# Tuning a helical minibinder against an Aeromonas acetyltransferase

The target was a GNAT family N-acetyltransferase from Aeromonas: MKMERGAWQIRPAGQADADAMAQLFGQLGYPASPAEVGERWGRQDPASEVLLACDGDEVAGVLVWHRLRPLHVAPDWGLISALVVDEGARGAGVGAALLAAAEASALAQGCSQLELSSSLKREGAHRFYLAQGYLERPKRFVKSF

The starting design was an 86-residue minibinder: SREGLSPEEKKALKALRRQVMAFLNNAKVYIQAIKKEKDPEKRQRIIEAVQYLRKLILKLVKDHKEDFEKELKEFEKEFKEALASN

The site centered on an alanine-rich target helix running from Ala96 to Gln109, with Trp8, Ile10 and Asp55 nearby. The binder's first helix laid Ala22 on Trp8, Phe23 and Asn26 on the alanines, and Tyr30 on Ala104, while its Arg18 formed a salt bridge with Asp55. Its second helix covered the target's Ala100, Glu103, Ala104, Leu107 and Ala108.

All structures and binding effects here came from computation, not experiment. Each variant was built on, and compared with, the best design so far, called the working design.

## The first helix and its neighbors

When A22V+Y30I was introduced, predicted binding was greatly weakened. Val22 kept the target's Trp8 and also reached Ile10 and Ala97. Ile30, however, only grazed Ala104 and had no hydroxyl to replace the tyrosine's hydrogen bond to the target's Ser105 backbone. Either that loss or crowding by valine could have been responsible.

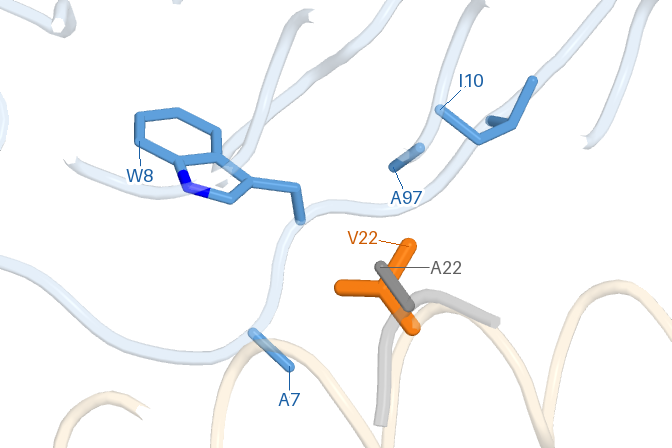
A22V beside the target's Trp8, Ile10 and Ala97, with the old side chain gray, the new one orange and target residues blue. Here and below, any dashes link polar atoms that lie close in one sampled model; the text follows the consensus of the predictions, so the two can differ.

The R18E+L53E+L56Y variant showed far poorer predicted binding, and no reliable bound arrangement emerged. It put a negative charge where arginine had paired with the target's Asp55, another where Leu53 had covered Ala100 and Ala104, and a bulky ring in place of Leu56. Any of these might have disrupted the fit.

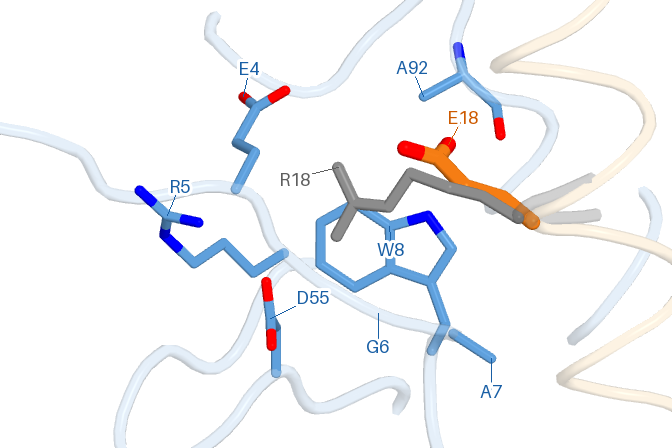
R18E, overlaid on the earlier design's pose, with the target's Gly6, Trp8 and Asp55.

Once F23L+R43K was in the sequence, predicted affinity was about the same, and the pair was not kept. Leu23 lost the target's Ala96 but still covered Ala97 and Ala100, and the binder's Ala15 and Ala49 picked up contacts. Position 43 made no lasting contact either way. An aromatic ring at 23 seemed dispensable.

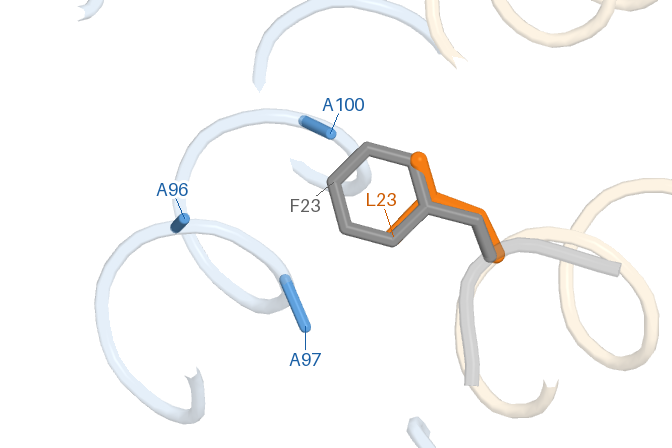
F23L against the target's Ala96, Ala97 and Ala100.

The effect of R18E+Y52F was to reduce modelled binding. Glu18 merely brushed the target, losing arginine's salt bridge to Asp55 and its hydrogen bond to the Gly6 backbone. Phe52 still lay on the target's Glu103 and Leu107 and added Ala104, but could not hydrogen-bond to Glu103. The lost polar bonds probably outweighed the extra packing.

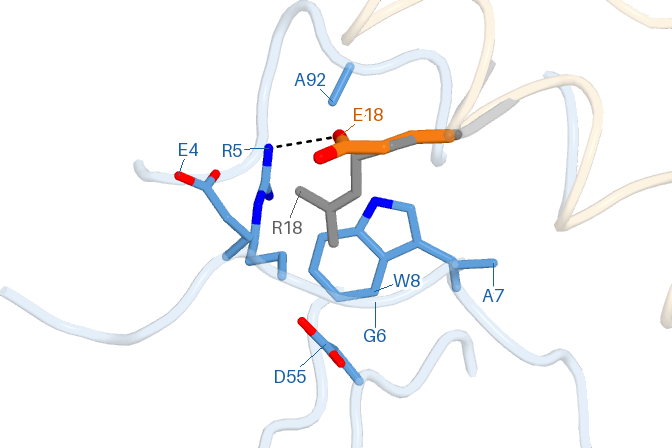
R18E near the target's Gly6, Trp8 and Asp55.

With K14F introduced, the predicted interaction persisted essentially unaltered, and the mutation was set aside. Lys14 had only skimmed the target's Glu4, and phenylalanine found no steady partner. A hydrophobic ring offers little without a surface to cover.

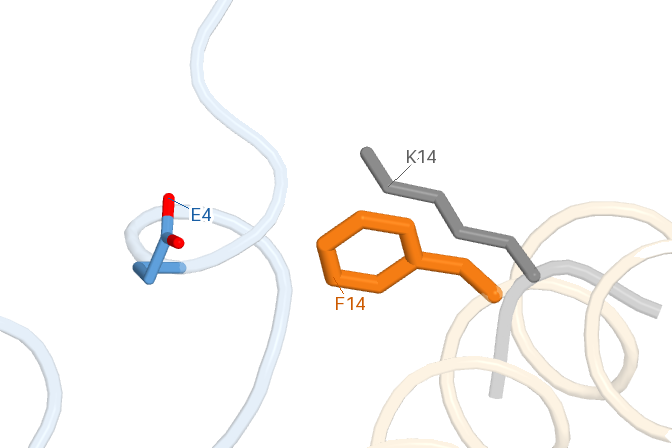
K14F and the target's Glu4.

When N26V+K59R was introduced, predicted binding improved, and this became the working design. Asn26 had rested on the target's Ala101; Val26 kept that contact and added Ile10. Position 59 went from grazing the target's Ala131 to making no steady contact. A small hydrophobic side chain meeting two nonpolar residues was the likelier explanation, although valine was never tested alone.

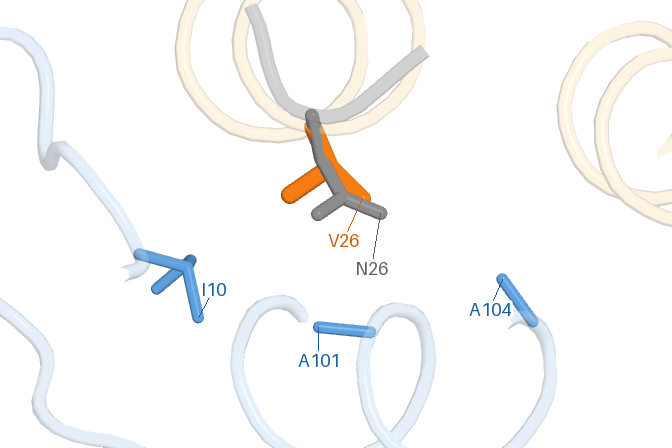
N26V with the target's Ile10, Ala101 and Ala104.

## Along the alanine-rich target helix

The K28R+R45N variant showed roughly unchanged predicted binding and was not adopted. Arg28 loosened the contact that lysine had made with the target's Met1. Asn45 stayed against the target's Ala108 but gave up arginine's hydrogen bond to its backbone, suggesting that this bond contributed little.

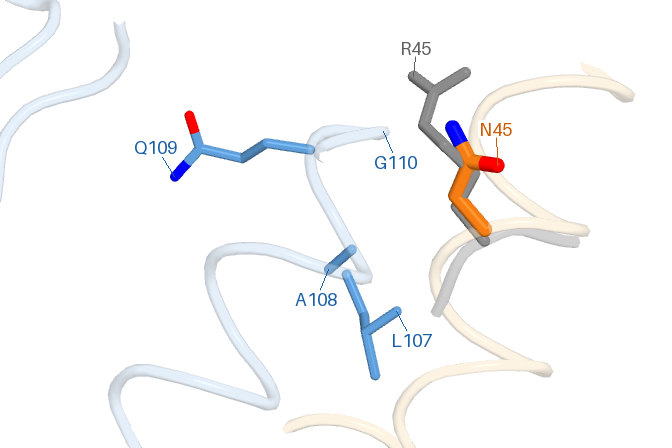
R45N beside the target's Leu107, Ala108 and Gln109.

Once F23Q+R45N+Y52H was in the sequence, predicted affinity was higher, and all three mutations were carried forward. Gln23 retained only the target's Ala100, and Asn45 again rested on Ala108. His52 preserved both the hydrogen bond to Glu103 and the packing on Glu103 and Leu107 with a smaller ring. The binder's Ala15 also gained the target's Ala92. These contacts did not clearly explain the improvement, and no single mutation could be credited.

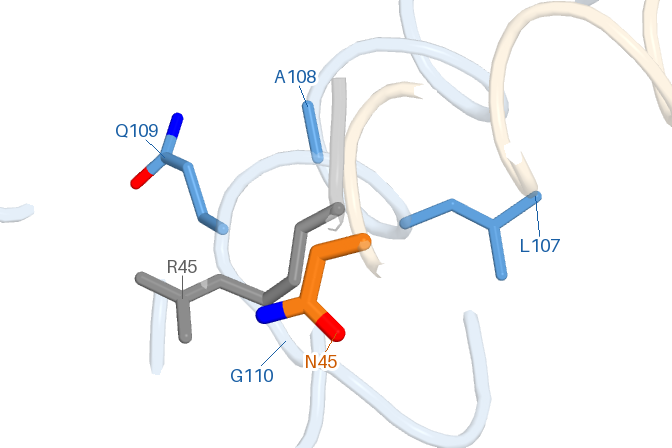
R45N with the target's Leu107 through Gly110.

What Q23L+A49K+L53F did to predicted binding was reduce it sharply, leaving no dependable pose. Leucine had been tolerated at 23 earlier, so suspicion fell on the other two. The binder's Ala49 had sat against the target's Ala104 and Ala108, and Leu53 against Ala100 and Ala104. Larger side chains may have pushed the helices apart.

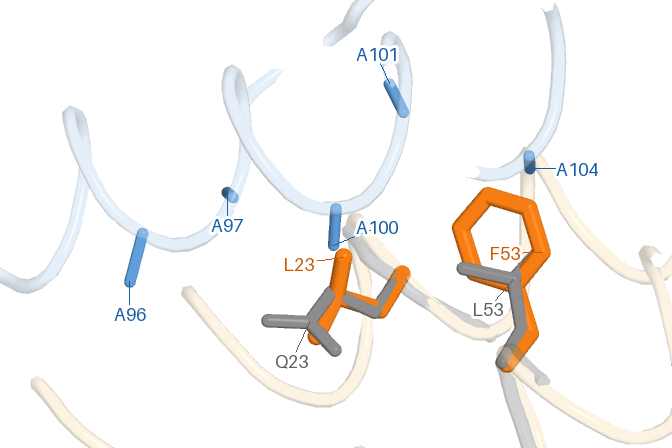
Q23L and L53F, overlaid on the earlier design's pose, with the target's Ala97, Ala100 and Ala104.

After I46F was introduced, the modelled interaction stayed about as strong, so isoleucine remained. Phe46 made fuller contact with the target's Ala108. However, the binder's Tyr30 lost its hydrogen bond to Ser105, Asn25 left the target's Met3, and Met21 shifted from Glu4 to Ala7. The gains and losses may have cancelled.

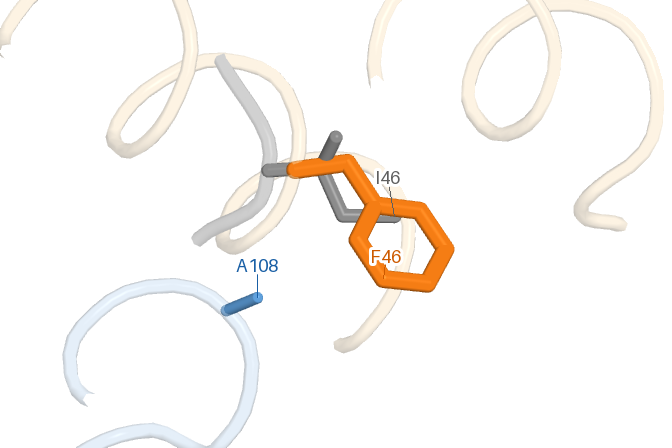
I46F next to the target's Ala108.

When N45V+L56K was introduced, predicted binding was weakened. Val45 still touched the target's Ala108, while Lys56 kept Ala100 and added a salt bridge to Glu103 and a hydrogen bond to Gln132. The contacts alone did not account for the decline. Polar bonds must repay the cost of shedding water, and lysine may have suited the nonpolar Ala100 less well than leucine.

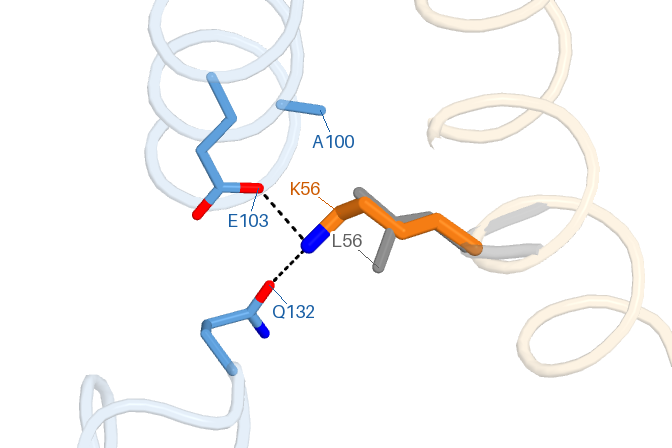
L56K with the target's Ala100, Glu103 and Gln132.

## Contacts across both binder helices

The M21Q+A22V+N45T variant showed much poorer predicted binding, with no trustworthy placement on the target. Met21 had lain on the target's Glu4, Ala22 on Trp8 and Asn45 on Ala108. Both variants containing A22V fared badly, hinting at limited room beside the tryptophan, though each carried other mutations.

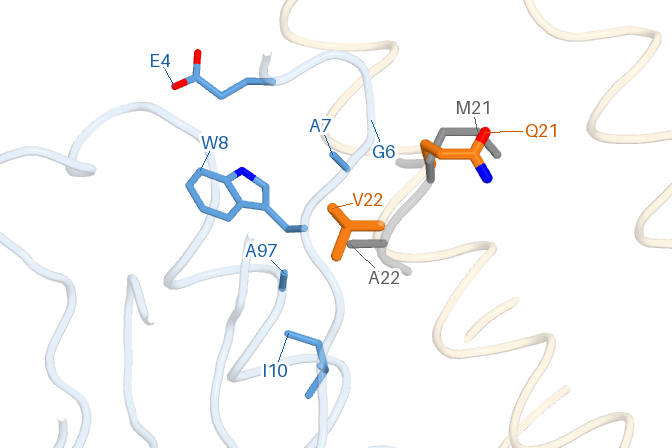
A22V and M21Q near the target's Glu4, Ala7, Trp8 and Ile10.

With A49L alone in the sequence, predicted affinity was far lower, and the binder had no well-defined pose. Alanine's methyl group had fitted against the target's Ala104 and Ala108. Leucine is also nonpolar, so size was the probable problem, consistent with the earlier result for the variant containing A49K.

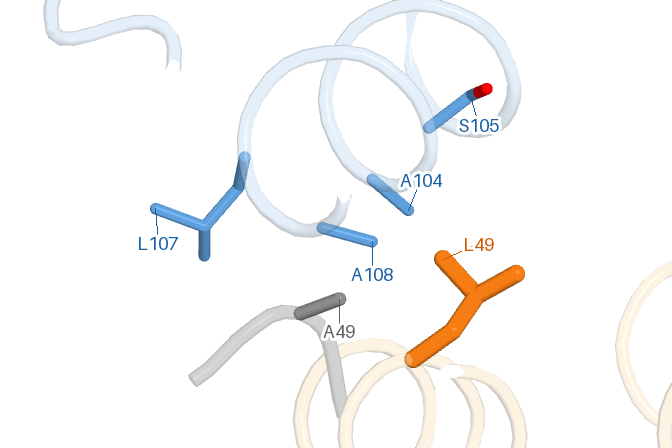
A49L facing the target's Ala104, Ser105, Leu107 and Ala108.

The effect of R18S+N25F+H52V was a steep drop in predicted binding, again without a credible complex. Serine was too short to replace arginine's bridge to the target's Asp55, and valine could not supply histidine's hydrogen bond to Glu103. Phe25 added bulk where asparagine had met the target's Met3 and Glu4. Losing both polar anchors was a plausible cause.

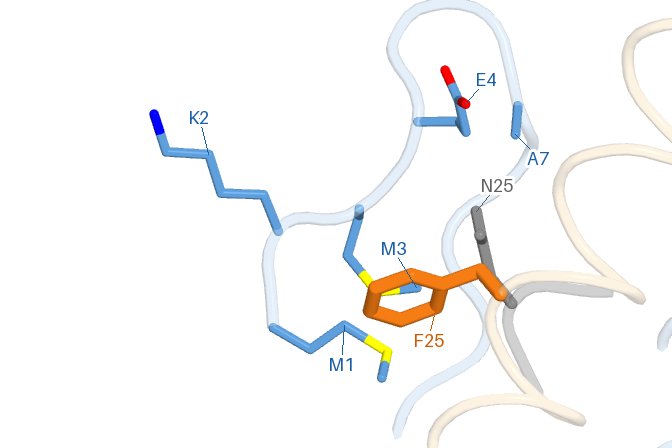
N25F, overlaid on the earlier design's pose, with the target's Met3, Glu4 and Ala7.

Once V26R+Y30F was introduced, the modelled interaction weakened greatly and its geometry became uncertain. Arg26 placed a long, charged side chain where valine had met the target's Ile10 and Ala101. Phe30 lacked the hydroxyl that had bonded to Ser105. Since I46F had shed that bond with little net effect, arginine seemed the stronger suspect.

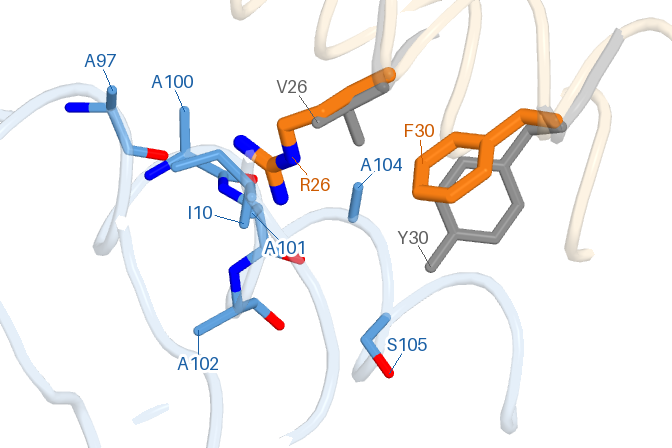
V26R and Y30F, overlaid on the earlier design's pose, with the target's Ile10, Ala101, Ala104 and Ser105.

When E48K was introduced, predicted binding improved, and the mutation was kept. Both side chains only grazed the target's Leu107. Elsewhere, the binder's Met21 moved from the target's Glu4 to Ala7, and Asn25 left Met3. These contacts did not explain the gain. Reversing the charge may have helped at a distance, given acidic target residues such as Glu103.

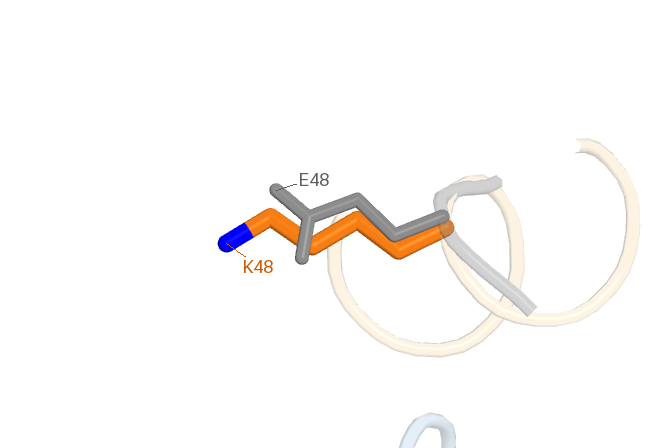
E48K, with no target residue close enough to be drawn.

## What the target surface favored

The best design carried F23Q+N26V+R45N+E48K+Y52H+K59R and was predicted to bind far better than the start, with a confidently modelled interface: SREGLSPEEKKALKALRRQVMAQLNVAKVYIQAIKKEKDPEKRQNIIKAVQHLRKLILRLVKDHKEDFEKELKEFEKEFKEALASN

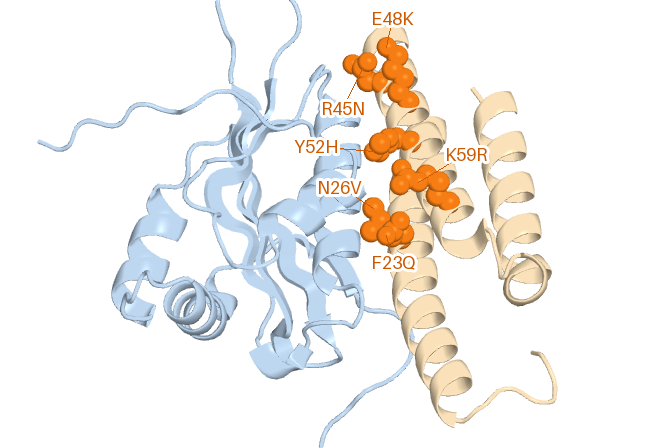
The final complex, with the target pale blue, the binder pale orange and side chains that differ from the start as orange spheres.

The predictions favored a close fit over the target's alanines, flanked by polar anchors. On the binder, that meant Arg18 for Asp55 and the Gly6 backbone, Tyr30 for Ala104 and the Ser105 backbone, and a hydrogen-bonding ring at 52, such as histidine, for Glu103. Between them, the preferred side chains were nonpolar: alanine at 22 against Trp8, valine at 26 against Ile10 and Ala101, alanine at 49 against Ala104 and Ala108, and leucines at 53 and 56 over Ala100. Positions 23 and 45 were more forgiving, accepting glutamine and asparagine, and lysine was favored over glutamate at 48.

The clearest change to avoid was added bulk at 49. Variants that mutated several positions at once also argued against enlarging 22, removing the polar anchors, or putting charge at 26, 53 or 56. On this surface, extra contacts alone did not ensure better predicted binding.